# Side-chain replacements in an antibody Fv against RidA

The target was the bacterial enamine deaminase RidA. Its binding site spanned an N-terminal strand, nearby loops and adjoining helices.

Target sequence: MAATIERYCANGVYDPPGYSQAIRVNGAQTVLFLAGQVAYTQDGGTSHRGDFKGQAREVFRAIKALVEAQGGTLANVVKINTYLTDIRYRADLLPVREEFFGKKLPASTLVQVAALAQPDWLIEVEAIAVI

Starting Fv: VH: EVQLVQSGAEVKKPGASVKVSCKASGYNFTSAGYHWVRQAPGQGLEWIGGIFHSLTRPYYRRKFQGRVTMTADTSTSTVYMELSSLRSEDTAVYYCAREDLSFSPYPSGMDYWGQGTLVTVSS VL: DVQVTQSPSSLSASVGDRVTITCRSSQSLQESDVYTDFSWYLHKPGKAPQLLIYDISNRASGVPDRFSGSGSGTDFTLTISSLQPEDFATYYCLQEYGVLATFGQGTKVEIK

Predicted starting complex, target first:
């Protein structure tokens, strides 16, 4: 029996635009734990230096590729954790997230951090997917 | 049982506005998103826009941007579409439709529709 | 905006015939960074539209198994394996691109 993946919210809990407050998964067969993705070039350098939206797109492309390699899609992503070097990037991030996830929005944590592992990285996203 | 019941037919003059309502029942109103679709006489279906997660941020086809406003009232389980600066080519039957925002195994797509609201724009 | 071209615009067929309707998108599903999906709807005069196929190939609840959807890339097909009298209707594809959607222009299926 295929897994069920259902968003929900609760009475008295604010339901914000742009992500799901909770995702219930029943009957999962495969759980993918994706490392934090960053804007790598194929040679391991940094792509899109100083370009937040370019970096965000590379990060979500990587998440998409990792899930697709296991036969899933971004609709199988149920949780993301997003780490920004500047919280003001949130306004630029939201449209990029909508482009990739459409209406099937994962549960989300988004915070500012003091730094990422390389100084030119502006965003890192880790994810959990269920197939 | 899922139902979407729309407000009655409207006759408007060019330049006026119309606000069509769509009242939902039979399910958790906030678990779904809502689309608006129209059909002008002799024409095909046309997607206007929708309002989805949290029912606070609408999305509009570019053609309607600036003339359409979509809102929701969770206390009455009702979605609204307001179209302003009406022209004769806005004469159409306007439909609301529901989409379940869950991922699997629920259909992605407009699975329940209102009965339609005829809006006639004439001088 | 993504454009969707649906063909044919109309067709006539007999009960029992196999009917094929196609849609072509200006943007490939596999080559886009943006979320995309494809679905099919039926519309009869005087009635609200009805979802037939979602997520390219999944039949909606209550849809007979003579209806099937397929496709990839830019080309998508609705097939009715054995046309029935109640299948007289106009059929529409819908492409989703991000959170926006675009209908094809429709295919009117007339029973001979």
């Amino acid at each position: 029996m295929a897994a069920t993946i259902e968003r929900y919210c609760a009475n008295g809990v604010y339901d914000p635009p742009g992500y799901s407050q909770a995702i219930r998964v029943n009957g999962a067969q495969t759980v993918l734990f994706l490392a934090g993705q960053v804007a790598y070039t194929q040679d391991g350098g940094t792509s899109h230096r100083g370009d937040f939206k370019g970096q965000a797109r590379e990060v979500f492309r990587a998440i998409k590729a990792l899930v697709e390699a296991q036969g899933g899609t971004l609709a199988n992503v149920v949780k993301i954790n997003t780490y920004l070097t500047d919280i003001r990037y949130r306004a630029d991030l939201l449209p990029v997230r909508e482009e990739f996830f459409g209406k099937k929005l994962p549960a989300s944590t988004l915070v500012q951090v003091a730094a990422l592992a390389q100084p030119d990285w502006l965003i890192e996203v880790e994810a959990i997917a269920v197939i | 049982e899922v139902q979407l019941v729309q407000s009655g037919a409207e006759v408007k003059k060019p330049g006026a506005s119309v606000k069509v309502s769509c009242k939902a029942s039979g399910y958790n109103f906030t678990s779904a998103g809502y689309h608006w679709v129209r059909q002008a006489p002799g024409q095909g279906l046309e997607w206007i826009g929708g309002i989805f997660h949290s029912l606070t941020r609408p999305y509009y086809r570019r053609k309607f941007q600036g003339r359409v406003t979509m809102t929701a009232d969770t206390s009455t389980s009702t979605v609204y579409m307001e179209l302003s600066s009406l022209r004769s080519e806005d004469t159409a039957v306007y439909y609301c439709a529901r989409e379940d925002l869950s991922f699997s195994p629920y259909p992605s797509g407009m699975d329940y529709w209102g009965q339609g609201t005829l809006v006639t724009v004439s001088s | 905006d993504v454009q969707v071209t649906q063909s044919p615009s109309s067709l006539s067929a007999s009960v029992g015939d196999r009917v094929t309707i196609t849609c072509r998108s200006s943007q490939s599903l596999q080559e886009s960074d943006v979320y995309t999906d494809f679905s099919w709807y039926l519309h009869k005069p005087g009635k609200a539209p009805q979802l037939l196929i979602y997520d390219i190939s999944n039949r909606a609840s209550g849809v007979p198994d003579r209806f099937s959807g397929s496709g990839s890339g830019t080309d998508f097909t609705l097939t009715i394996s054995s046309l029935q009298p109640e299948d007289f209707a106009t059929y529409y594809c819908l492409q989703e691109y991000g959170v926006l959607a675009t209908f094809g222009q429709g295919t009117k299926v007339e029973i001979k």

All structures and binding effects described here were predicted by computation rather than measured in a laboratory. Antibody residues are marked HC (heavy chain) or LC (light chain) and numbered sequentially along each chain; unmarked residues belong to RidA.

Initially, HC Glu99 and LC Glu96 formed salt bridges with Lys103, and HC Arg57 paired with Glu98. Each trial was compared with the template, the best design up to that point.

## Trial 1: HC Phe52Tyr/Phe103Pro, LC Val34Gly

This variant scored far below the template and could not be placed reliably on RidA. HC Phe52 had contacted Lys103, and LC Val34 had touched Glu99. HC Phe103 had nestled against Ile5, Ile23 and Leu105, making a backbone hydrogen bond to Ile5 that proline, lacking an amide hydrogen, may have disrupted.

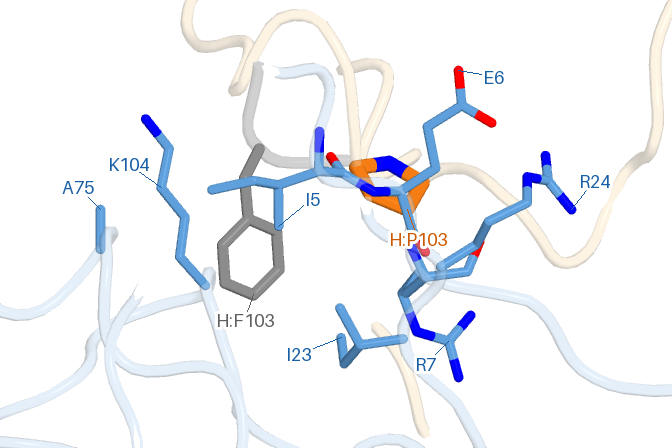
HC Phe103Pro is overlaid on the template's pose near Ile5 and Ile23, with the old side chain gray, the new orange and target residues blue. Each close-up shows one of several predicted models, with close polar atoms joined by dashes; the text follows the consensus of the predictions, so the two can differ.

## Trial 2: HC Tyr59Phe/Phe103Leu/Ser108Arg

The result fell far below the template, with no dependable binding geometry. HC Phe59 lacked the hydroxyl that had bonded to Glu98, HC Leu103 offered less surface, and HC Arg108 may have introduced repulsion near Lys104.

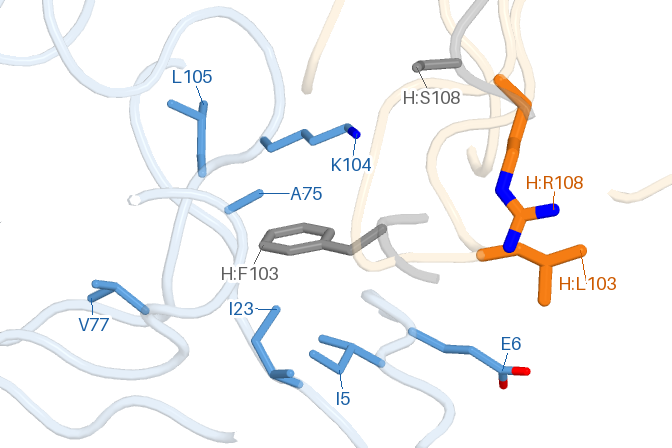
HC Phe103Leu/Ser108Arg is overlaid on the template's pose beside Ile5 and Lys104.

## Trial 3: HC His53Val/Glu99Phe, LC Ser32Tyr

These replacements scored far below the template. They removed the HC His53 hydrogen-bonding ring and the HC Glu99 charge, both directed at Lys103, and added bulk near Lys64. Poorer pairing with Lys103 was a plausible cause, though the new arrangement was uncertain.

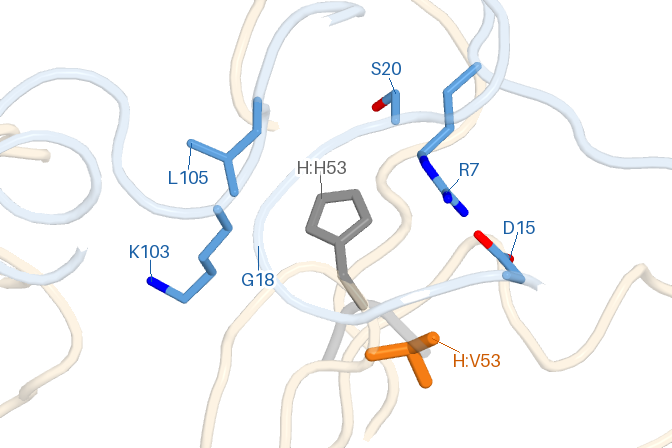
HC His53Val is shown with Arg7, Lys103 and Leu105.

## Trial 4: HC Tyr59Lys

Lysine scored above the template and was carried forward. A salt bridge to Glu98 replaced the tyrosine's hydrogen bond and packing. Elsewhere, HC Leu101 gained contact with Lys104, HC Ser102 bonded backbone to backbone with Arg7, HC His53 left Arg7 for Asp15, and HC Phe103 now lay against Thr4 and Glu6. The gain may have reflected this rearrangement as well as charge pairing.

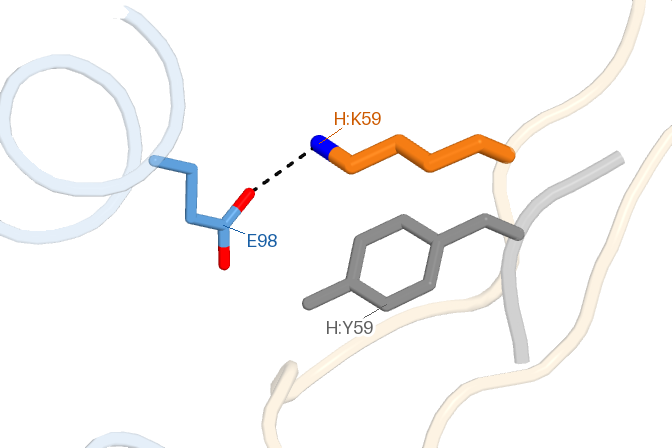
HC Tyr59Lys is shown with Glu98.

## Trial 5: HC His53Pro/Thr56Gly/Phe103Lys

The combination scored far below the template. HC Pro53 lost the hydrogen bond to the Asp15 backbone, HC Gly56 only grazed Pro17, and HC Lys103 kept Glu6 but lost Thr4 and Lys104. Loosening two antibody loops together probably contributed.

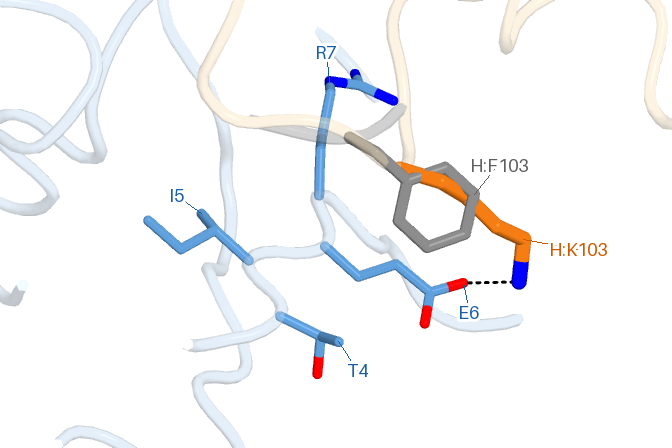
HC Phe103Lys appears beside Thr4 and Glu6.

## Trial 6: HC Phe103Asn, LC Tyr35Trp/Val99Tyr

Scoring far below the template, this variant yielded no trustworthy complex. Asparagine removed the ring lying against Thr4 and Glu6. LC Tyr35 and LC Val99 had both rested on Gly102, where larger aromatics may not have fitted.

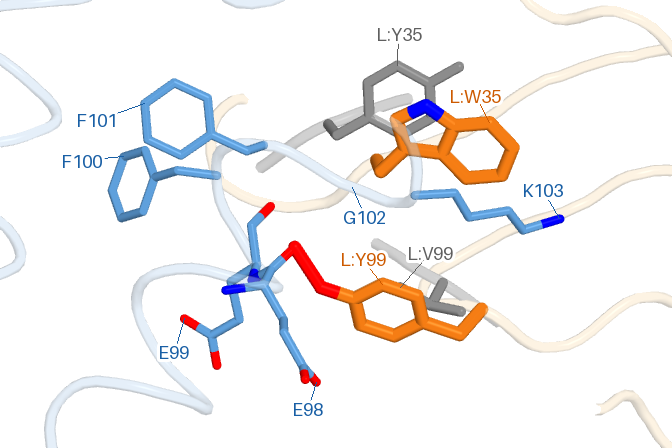
LC Tyr35Trp/Val99Tyr is shown along Glu98 through Lys103.

## Trial 7: HC Leu55Ala/Thr56Ile, LC Val99Pro

This set came out far below the template, and its placement was unresolved. Alanine shortened a side chain that had reached Glu98 and Lys103, isoleucine removed a hydroxyl beside Pro17, and proline constrained the loop facing Gly102. Packing around Lys103 may have suffered.

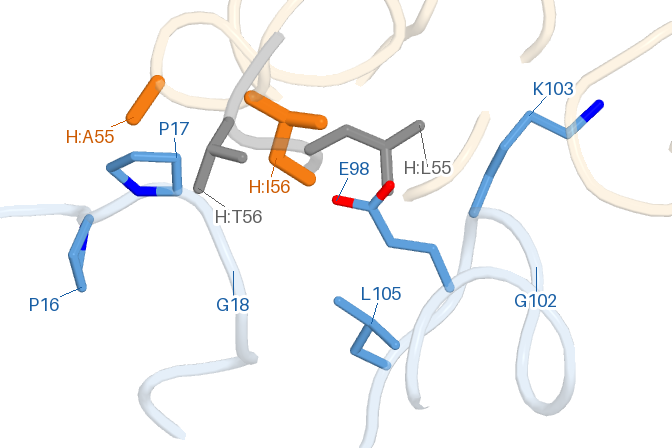
HC Leu55Ala/Thr56Ile is overlaid on the template's pose near Pro17, Glu98 and Lys103.

## Trial 8: HC Phe52His/Leu101Val/Tyr106Asn

The design scored far below the template. HC His52 still touched Lys103, and HC Asn106 retained the backbone bond to Lys104. However, HC Val101 no longer reached Lys104, and LC Val99 lost Lys103. With hydrogen bonds gained elsewhere, the contacts did not explain so large a drop.

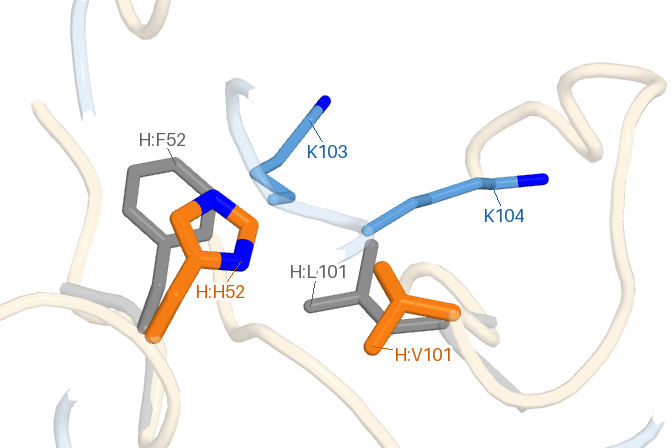
HC Phe52His/Leu101Val appears with Lys103 and Lys104.

## Trial 9: HC Thr56Tyr/Leu101Glu/Ser102Lys

Together these scored below the template. HC Tyr56 reached beyond Pro17 to Leu94 and hydrogen-bonded to Arg90, while HC Lys102 added a salt bridge to Glu6. HC Glu101, despite its complementary charge, gave up the leucine's packing against Lys103 and Lys104, perhaps outweighing those gains.

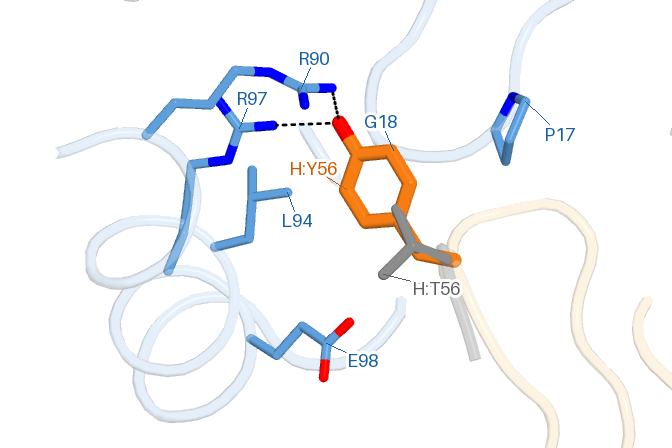
HC Thr56Tyr is shown among Pro17, Arg90 and Leu94.

## Trial 10: HC His53Trp, LC Ser32Asp/Gly98Trp

The outcome was below the template. LC Asp32 preserved a backbone bond to Lys64, and LC Trp98 added packing against Glu98 and Glu99. HC Trp53 lost the histidine's contacts with Asp15, suggesting that the larger ring suited this loop poorly.

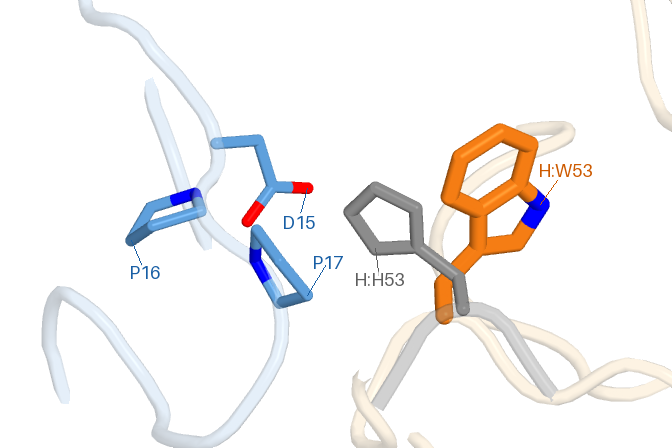
HC His53Trp appears near Asp15, Pro16 and Pro17.

## Trial 11: HC Ser31Arg/Thr56Gly/Phe103Leu

This variant scored above the template and replaced it. HC Arg31 formed a salt bridge with Asp15, where serine had made no lasting contact. That pairing may have offset reduced packing, since HC Gly56 only brushed Pro17 and HC Leu103 lost Thr4 while keeping Glu6.

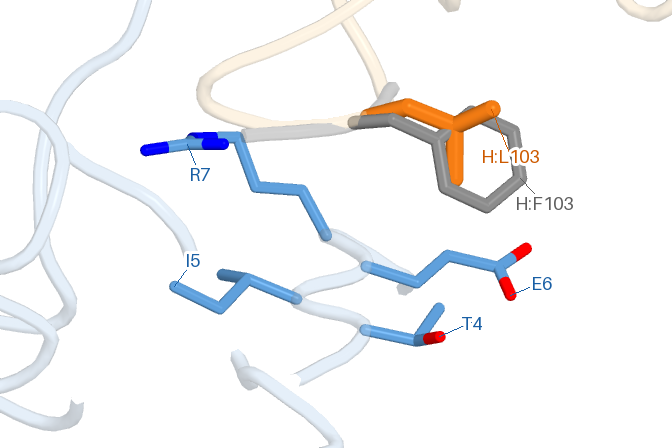
HC Phe103Leu is shown along Thr4 through Arg7.

## Trial 12: HC Thr30His/Ser54Phe, LC Tyr35Lys

The score dropped far below the template, and no reliable complex emerged. HC Ser54 had hydrogen-bonded to the backbones of Gly18 and Lys103, in a space probably too tight for phenylalanine. Changes to HC Thr30, near Asp15, and LC Tyr35, against Gly102, could also have mattered.

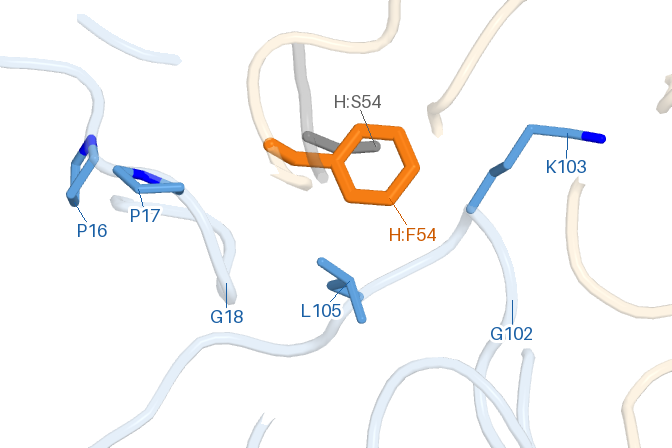
HC Ser54Phe appears with Pro17, Gly18 and Lys103.

## Trial 13: HC Lys59Tyr/Leu103Phe, LC Val34Gly

These replacements scored above the template and were all retained. HC Tyr59 exchanged the Glu98 salt bridge for a hydrogen bond, HC Phe103 recovered Thr4, and LC Gly34 relinquished Glu99. New packing of HC Arg31 against Arg7, HC His53 against Pro16 and HC Pro105 against Ala75 suggested a closer heavy-chain fit, although no single replacement could be credited.

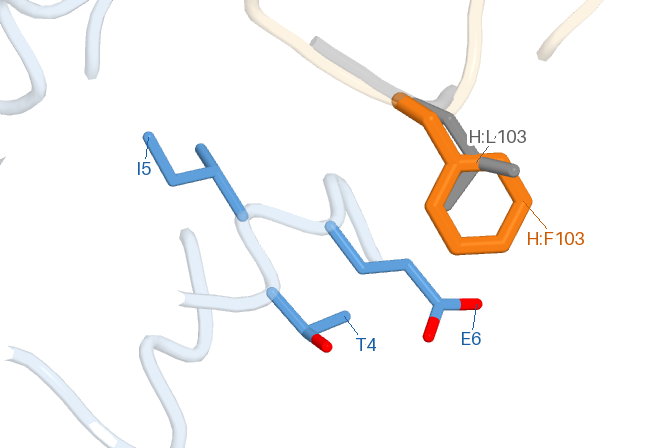
HC Leu103Phe is shown beside Thr4, Ile5 and Glu6.

## Trial 14: HC Tyr106Ile, LC Asp33Gly/Gly34Ala

This combination scored below the template. HC Ile106 and LC Gly33 lost backbone hydrogen bonds to Lys104 and Thr73, respectively, and hydrogen bonds to Asp15 also disappeared. Contact between LC Ala34 and Glu99, and a salt bridge from HC Asp100 to Lys104, apparently did not compensate.

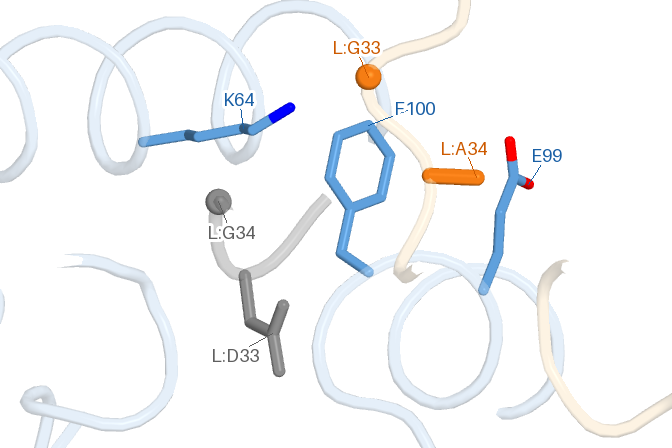
LC Asp33Gly/Gly34Ala is shown near Lys64, Glu99 and Phe100, with the template overlaid on the variant's pose.

## The best design and the preferences of RidA

The trial 13 variant ranked highest and scored far above the start, with a moderately confident predicted interface. Its net replacements were HC Ser31Arg/Thr56Gly and LC Val34Gly.

Final Fv: VH: EVQLVQSGAEVKKPGASVKVSCKASGYNFTRAGYHWVRQAPGQGLEWIGGIFHSLGRPYYRRKFQGRVTMTADTSTSTVYMELSSLRSEDTAVYYCAREDLSFSPYPSGMDYWGQGTLVTVSS VL: DVQVTQSPSSLSASVGDRVTITCRSSQSLQESDGYTDFSWYLHKPGKAPQLLIYDISNRASGVPDRFSGSGSGTDFTLTISSLQPEDFATYYCLQEYGVLATFGQGTKVEIK

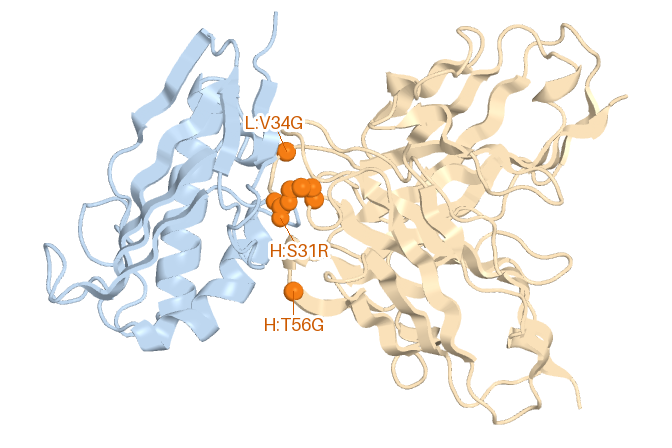
The final complex shows RidA in pale blue, the Fv in pale orange and side chains differing from the start as orange spheres.

The predictions favored surrounding Lys103 with acidic partners, HC Glu99 and LC Glu96, and nonpolar packing from HC Phe52, HC Leu55, HC Leu101 and LC Val99. Asp15 was best served by HC Arg31 and HC His53, and Glu98 by HC Arg57 plus a hydrogen-bond donor, tyrosine or lysine, at HC 59. The N-terminal strand took backbone bonds from HC Ser102 and HC Ser104, with phenylalanine or leucine between them.

The predictions disfavored combinations that put bulky rings at HC 53 or HC 54, placed proline or polar residues at HC 103, or thinned the contacts around Lys103 and Lys104. These preferences were inferred from grouped replacements, and context mattered: both glycines introduced into the best design also appeared in variants that scored far below their templates.